# Nanobody variants against an arsenical resistance repressor

The target is a repressor of arsenical resistance from Lactobacillales, or possibly one domain of it. Its site comprises a helix, the loop that follows it and a neighbouring strand.

Target sequence: MKTVELFEPAMCCATGVCGPSVNPELLMITGAFEAMSKVDGVQATRYNLSNNPDTFSQRADILAAMADDTETNLPITVVDGEIVKQGTYPTLEELGHYTGLVFVPADENKGCCGGSGCC

Starting nanobody: DVQLVESGGGLVQPGGSLRLSCAASGFTDGPRDMGWFRQAPGKEREFIGTINNSGSLIWYAVSEKGRFTISRDNSKNTLYLQMNSLRPEDTAVYYCARLKTPSQYHSDAYWGQGTLVTVSS

Folding the sequences together gives this model.
């Protein structure tokens, strides 16, 4: 069982994808965490300061890691109880390394021309 | 009556390629995440990979690195597995799965009956 936990700064909603301006990094993270939650042997969970303040207050390691500056020290990525990244979001490549997966975004759809001709 | 039917299996020589299909019928709840698994004789079922409902993201087990490609065509309700550079170790029954809900419990899926792939000279 792999656990991946992402501790995020305050957000207006659970995904941070709210309102007219959408952060592409948060879209990627949302899709990746949805995917990981559907894989047997992986448990992926997101917490943020707005929606999950008690979760932060109950985690001494997270409190210590973000202690002086939540805007600089978040987000924090925890894998199997160990902090592996802080201050920036993990990439798809990093999430794959943590979980034993290879993520492939399909918006690189131009590859349909590579093996058998153009669609 | 929902149904998943795999096809495209057969005998192939090492180094060869096969394309498997999984036709989904009878589902009325819109597209869902779908995936491929396989089970060799005497072994546990092994995850190959999954493609999400829109087809925008694919995730593979790292052990399948680079040889297998998953795709889907939602207009035909069909899932595909392109297998290249096949090895005798790829000999297995290949299963298609479709998630019932967007749940964290991944065993909650519809399964097909499987299609046999044999890689042998």
């Amino acid at each position: 069982m792999k656990t991946v936990e992402l501790f995020e700064p305050a957000m207006c909603c659970a995904t941070g994808v709210c309102g007219p301006s959408v952060n592409p990094e948060l879209l990627m993270i949302t899709g990746a965490f949805e995917a990981m939650s559907k894989v047997d042997g992986v448990q992926a969970t997101r917490y943020n300061l707005s929606n999950n303040p008690d979760t932060f207050s109950q985690r001494a390691d997270i409190l210590a890691a973000m202690a002086d500056d939540t805007e600089t020290n978040l987000p924090i990525t925890v894998v199997d109880g160990e902090i592996v990244k802080q201050g920036t979001y993990p990439t798809l490549e990093e999430l794959g390394h943590y979980t034993g997966l290879v993520f492939v975004p399909a918006d690189e759809n131009k590859g349909c021309c590579g093996g058998s001709g153009c669609c | 009556d929902v149904q998943l039917v795999e096809s495209g299996g057969g005998l192939v020589q090492p180094g060869g390629s096969l394309r498997l299909s999984c036709a989904a019928s009878g589902f009325t709840d819109g597209p869902r995440d779908m995936g491929w698994f396989r089970q060799a004789p005497g072994k546990e079922r092994e995850f190959i990979g999954t493609i999400n409902n829109s087809g925008s993201l694919i995730w593979y087990a790292v052990s399948e690195k680079g040889r297998f490609t998953i795709s889907r065509d939602n207009s035909k309700n069909t899932l595909y597995l392109q297998m290249n550079s096949l090895r005798p170790e790829d000999t297995a029954v290949y299963y298609c799965a479709r998630l019932k809900t967007p749940s964290q419990y991944h065993s909650d899926a519809y399964w097909g009956q499987g299609t046999l792939v044999t890689v042998s000279s």

Numbering runs sequentially along each chain, not by an antibody scheme. Every structure and effect here is predicted, and none comes from measurement.

At the start, the binder's CDR2 and adjoining framework run alongside target residues Gly100 to Ala106, hydrogen bonding backbone to backbone. Binder Leu57 and Trp59 rest on target Phe103, with Trp59 also reaching target Ala35. Further along the helix, target Lys38 forms a salt bridge with binder Asp33 and lies against binder Leu99. Each variant is built on and compared with the parent, the best design so far.

## L57I

Predicted affinity for L57I declines from the parent. Binder Leu57 lies against target Phe103, whereas the isoleucine variant cannot be placed reliably. Since the side chains are equal in size, branching next to the backbone may be the difficulty.

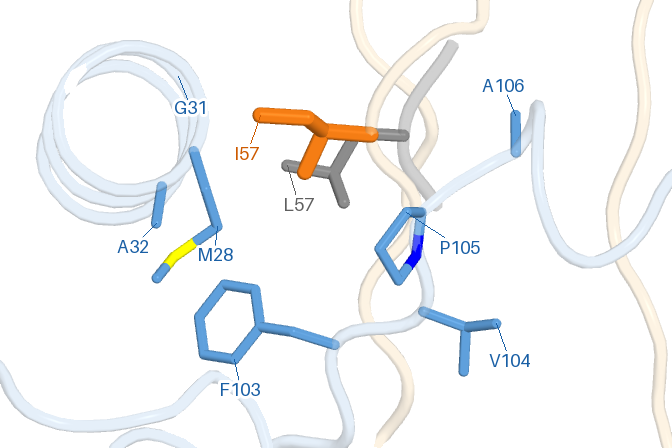
L57I, with the old side chain in gray, the new in orange and target residues, including Phe103 and Pro105, in blue. In every panel, a dashed line is a polar contact in that particular model; the text goes by what most predictions agree on, which may be fewer bonds.

## L57V

The binding outlook for L57V is likely negative. No dependable bound arrangement emerges. Valine branches as isoleucine does and is shorter, so it may cover target Phe103 less well than leucine.

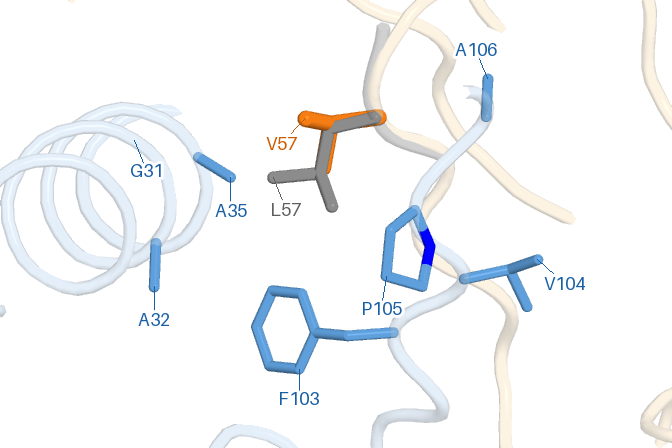
L57V overlaid on the parent's pose, near target Ala35, Phe103 and Pro105.

## K100S

If K100S is introduced into CDR3, binding is predicted to weaken. Binder Lys100 has no consistent target contact, yet the variant's placement becomes uncertain. The contacts do not explain the loss.

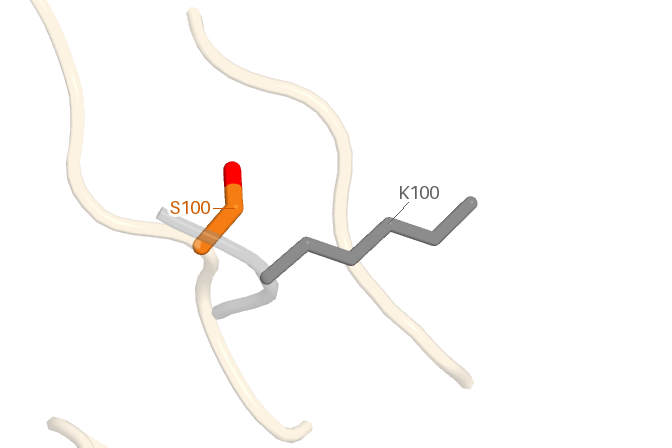
K100S overlaid on the parent's pose, with no target residue close enough to draw.

## G55A

Following G55A, the modelled complex is more stable, and the change is carried forward. Glycine and alanine at this CDR2 position both only graze target Ala106. With no new contact to account for the gain, one possibility is that alanine restrains a flexible turn.

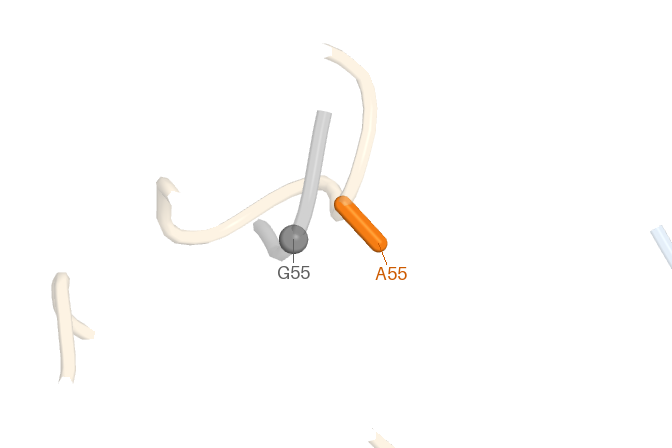
G55A, with no target residue near enough to show.

## S103M

Predicted affinity for S103M falls far below the parent's. Binder Ser103 in CDR3 just brushes target Lys38, and with methionine the complex has no well-defined arrangement. The loop may accommodate a small polar group more readily than a long hydrophobic one.

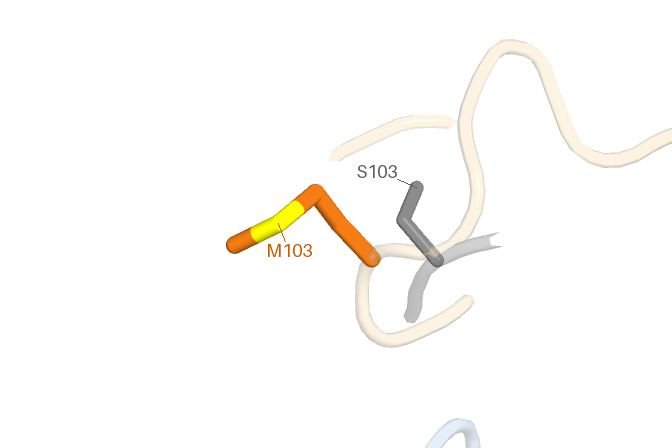
S103M, with no target residue within drawing range.

## I58M and Y105K

The binding outlook for I58M with Y105K is likely positive, and both changes enter the parent. Binder Met58 keeps isoleucine's backbone bond to target Val104 and adds packing against it. In CDR3, Tyr105 only skims target Lys38, whereas Lys105 lies along target Ser37 and Lys38 and hydrogen bonds to the target backbone at Ser37, Val39 and Val42. An ammonium group suits the carbonyls typically exposed where a helix ends.

Nearby, binder His106 gains a backbone bond and packing with target Lys38, and binder Ser107 bonds to target Asp40. This variant does not separate the contributions of the two changes.

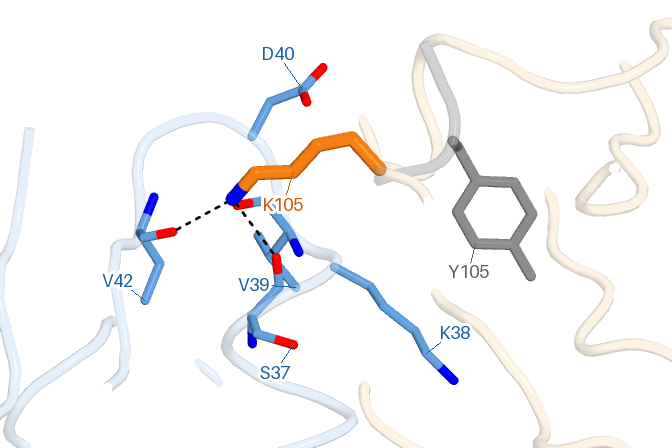
Y105K beside target Ser37, Lys38, Val39, Asp40 and Val42.

## S56G

With S56G in CDR2, binding is expected to weaken. Serine and glycine make the same backbone bond to target Ala106, so the contacts offer no explanation. Glycine's extra freedom may make this segment costlier to order.

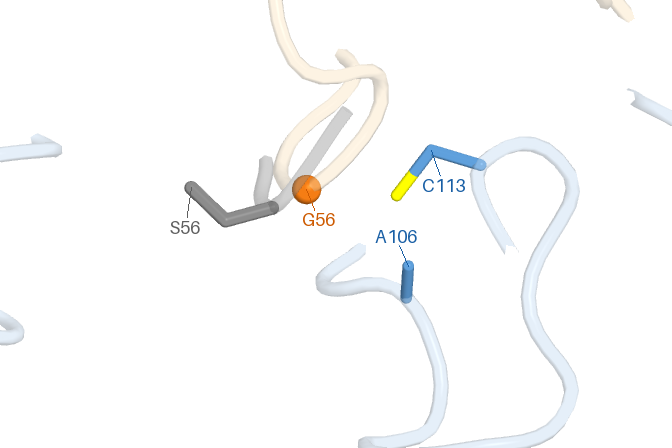
S56G with target Ala106 and Cys113.

## K105N

Following K105N, the computed complex is less stable. Binder Asn105 still touches target Lys38 but lacks lysine's bonds to the target backbone. Binder His106 also releases target Lys38, and binder Ser107 loses target Asp40. Asparagine is probably too short to anchor this stretch of CDR3, and it carries no charge.

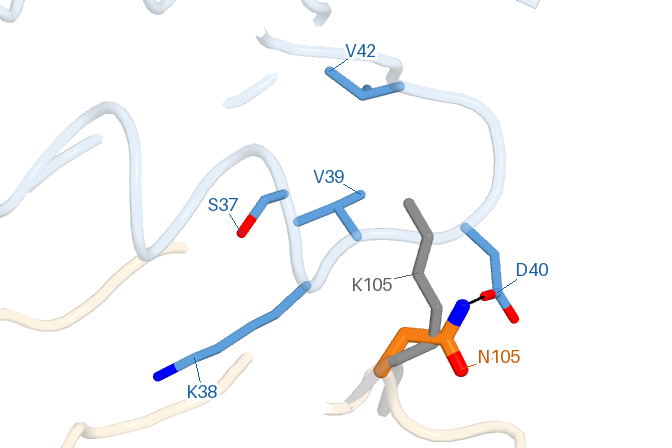
K105N facing target Ser37 through Asp40, and Val42.

## K105R

Predicted affinity for K105R shows no real departure from the parent, which keeps lysine. Arginine preserves the bonds to the target backbone at Ser37, Val39 and Val42 and the packing on target Lys38, though not on Ser37. This suggests that either long, positively charged donor can serve.

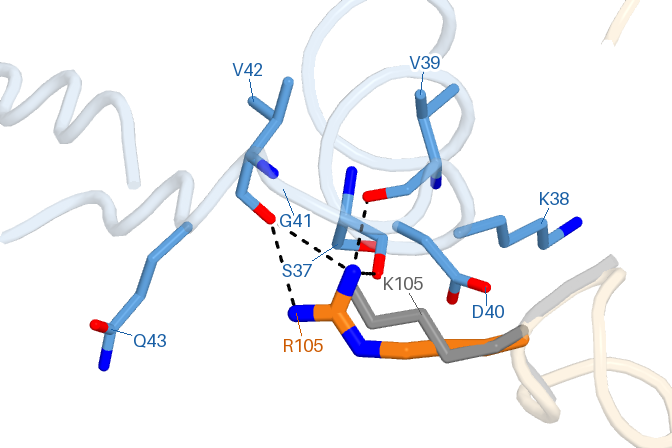
K105R beside target residues Ser37 through Gln43.

## A55I and H106G

The binding outlook for A55I with H106G is likely very negative. In the parent, Ala55 grazes target Ala106, while His106 bonds to target Lys38 and rests against it and Val39. The variant has no trustworthy placement. Isoleucine could strain the CDR2 turn or glycine could loosen CDR3, but neither is tested alone.

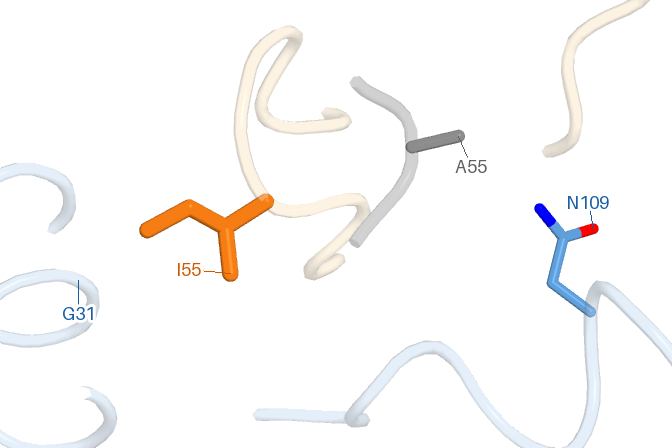
A55I overlaid on the parent's pose, with target Gly31 and Asn109.

## L57D

If L57D is introduced, binding is predicted to weaken sharply. The parent's Leu57 covers target Phe103 and Pro105, and the aspartate variant finds no convincing fit. A short, charged side chain would probably shed water against this nonpolar patch without gaining a partner.

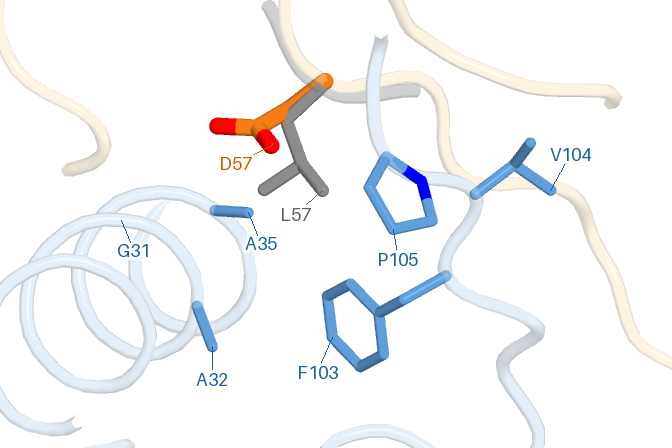
L57D overlaid on the parent's pose, near target Ala35, Phe103 and Pro105.

## L57F and K105H

Following L57F and K105H, the modelled complex is less stable. Binder Phe57 keeps leucine's contacts and extends to target Gly31, Ala32, Leu92 and Val104. Binder His105 retains the bond to target Ser37 but not those to Val39 and Val42. Binder His106 shifts from target Lys38 to Asp40, and binder Ser107 loses its hydrogen bond. The CDR3 losses may outweigh the wider packing, although phenylalanine's own effect is unknown.

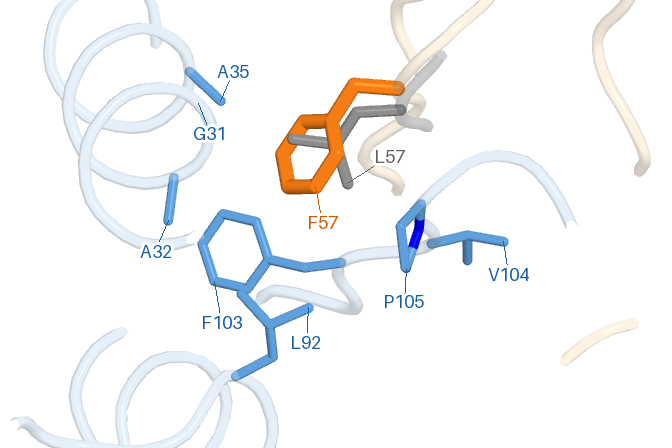
L57F among target Gly31, Ala32, Leu92, Phe103 and Pro105.

## H106M

Predicted affinity for H106M improves on the parent, and the change is kept. Binder Met106 holds the backbone bond to target Lys38 without histidine's packing on target Lys38 and Val39, while binder Lys105 gains contact with target Asp40. The benefit may be indirect, with methionine letting its neighbour settle more closely.

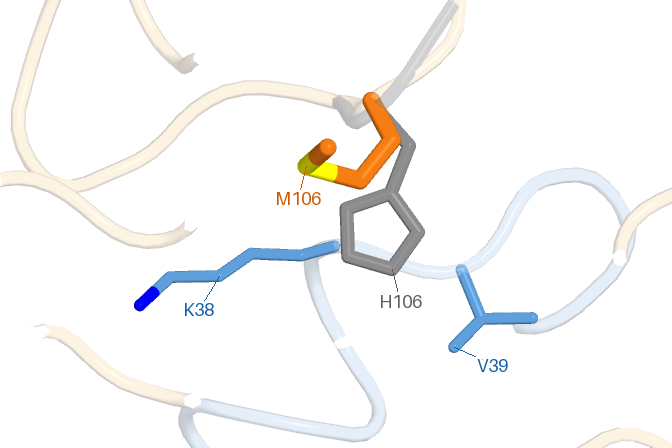
H106M next to target Lys38 and Val39.

## Q104R

The binding outlook for Q104R is likely negative. In this parent, Gln104 only brushes target Lys38, as does arginine. However, binder Pro102 loses its backbone bond to Lys38, and binder Lys105 its contact with target Asp40. Added bulk or positive charge may displace the CDR3 loop.

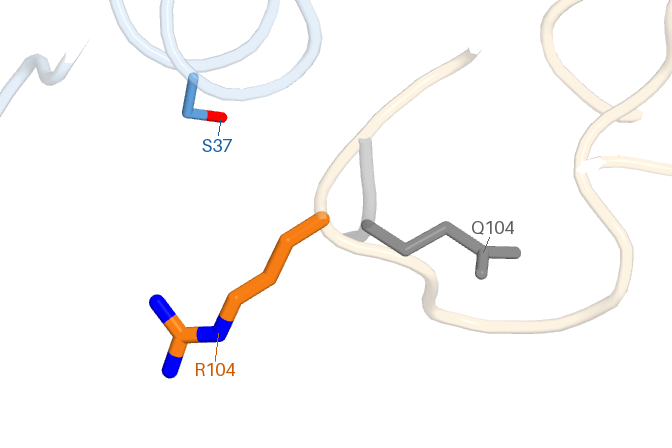
Q104R near target Ser37.

## Q104S and K105R

If Q104S and K105R are introduced together, binding is expected to weaken. Binder Ser104, like glutamine, scarcely meets target Lys38. Binder Arg105 bonds to target Ser37 and Val39 but misses Val42, and its packing narrows to target Lys38. K105R alone is about neutral in an earlier parent, which casts suspicion on serine or the combination without settling the matter.

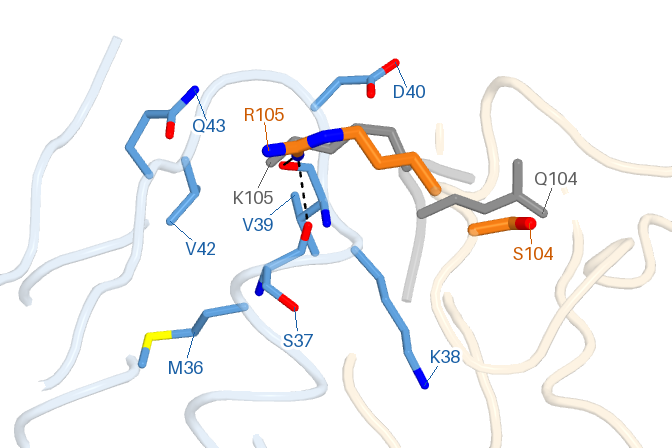
K105R and Q104S with target Met36 through Asp40, Val42 and Gln43.

## A55S and L99S

Following A55S and L99S, the computed complex is less stable. Binder position 55 keeps its glancing contact with target Ala106. Binder Ser99 gives up leucine's packing on target Lys38, and binder Lys105 no longer rests on target Ser37. Uncovering the hydrocarbon stem of Lys38 is a plausible cost, though A55S may contribute.

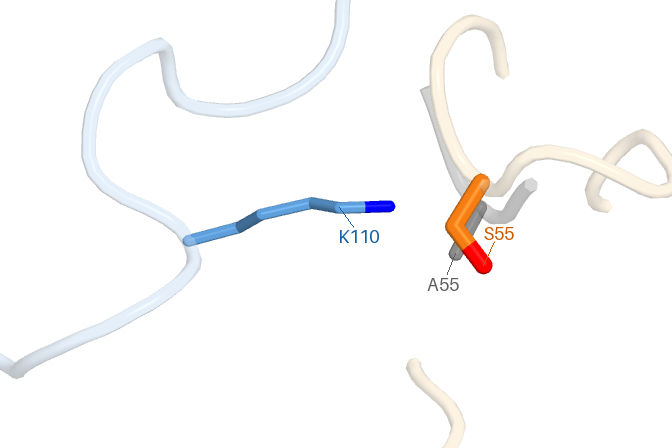
A55S with target Lys110.

## S107D

Predicted affinity for S107D drops below the parent's. Binder Ser107 in CDR3 hydrogen bonds to target Asp40, whereas aspartate puts a second negative charge beside it. Trading a bond for repulsion probably explains the decline.

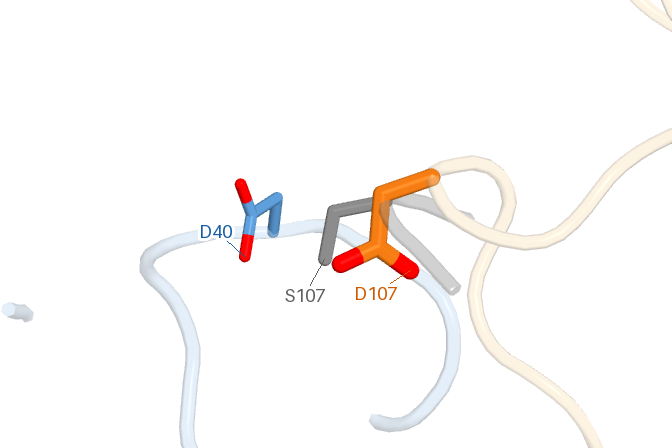
S107D opposite target Asp40.

## S56D and W59Y

The binding outlook for S56D with W59Y is likely very negative. In CDR2, Asp56 keeps the backbone bond to target Ala106, and Tyr59 retains tryptophan's contacts with target Ala35 and Phe103 while adding Val39. These contacts do not explain so large a loss, which could stem from the new charge, the smaller ring or both.

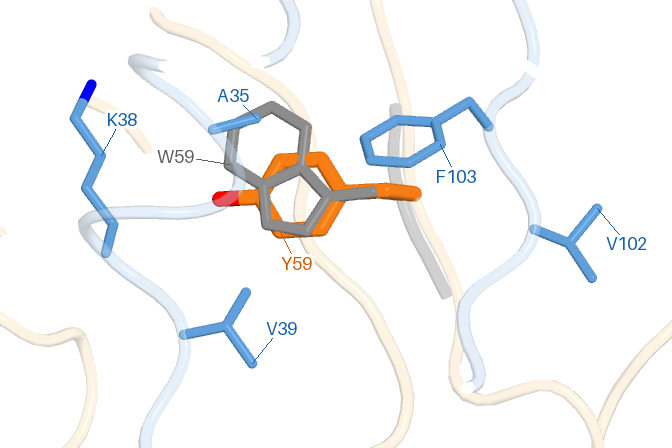
W59Y among target Ala35, Lys38, Val39, Val102 and Phe103.

## P102A

With P102A in CDR3, binding is predicted to weaken. The binder's backbone bond to target Lys38 survives, so no lost contact accounts for the result. Proline's ring may help hold the loop in shape.

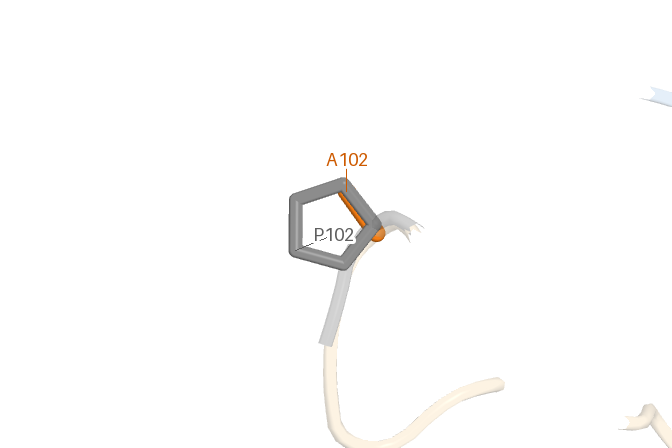
P102A, with no target residue close enough to appear.

## The resulting design and what the target favors

The best design overall carries G55A, I58M, Y105K and H106M. Its predicted binding is far better than the starting design's, and its interface is modelled with moderate confidence.

Final sequence: DVQLVESGGGLVQPGGSLRLSCAASGFTDGPRDMGWFRQAPGKEREFIGTINNSASLMWYAVSEKGRFTISRDNSKNTLYLQMNSLRPEDTAVYYCARLKTPSQKMSDAYWGQGTLVTVSS

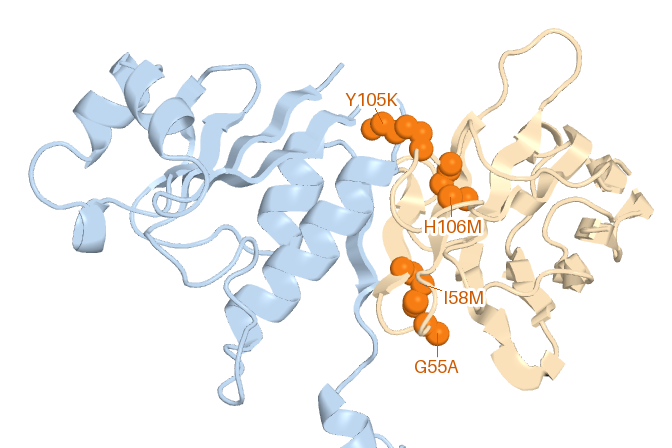
The whole final complex, with the target in pale blue, the binder in pale orange and side chains that differ from the start as orange spheres.

The predictions favor a binder that holds both the strand and the end of the helix. Along the strand, binder Ser56, Met58, Tyr60 and Val62 pair with the target backbone, while Leu57 and Trp59 provide hydrophobic cover around target Phe103. Leucine is preferred at binder position 57 over isoleucine, valine and especially aspartate.

At the helix end, the predictions favor a long, positive donor at binder position 105, lysine or possibly arginine, to reach the backbone of target Ser37, Val39 and Val42. Target Lys38 is met by the binder's acidic Asp33, its nonpolar Leu99 and the backbones of its Pro102 and Met106, with methionine preferred to histidine. Opposite target Asp40, binder position 107 does better with a small hydroxyl than an acid.

Binder residues with little side-chain contact also matter: the predictions favor keeping Ala55, Lys100, Pro102, Ser103 and Gln104. They argue against glycine at binder positions 55 and 56, larger side chains at 103 and 104, and above all the changes with the steepest modelled losses: L57D, S103M, A55I with H106G, and S56D with W59Y.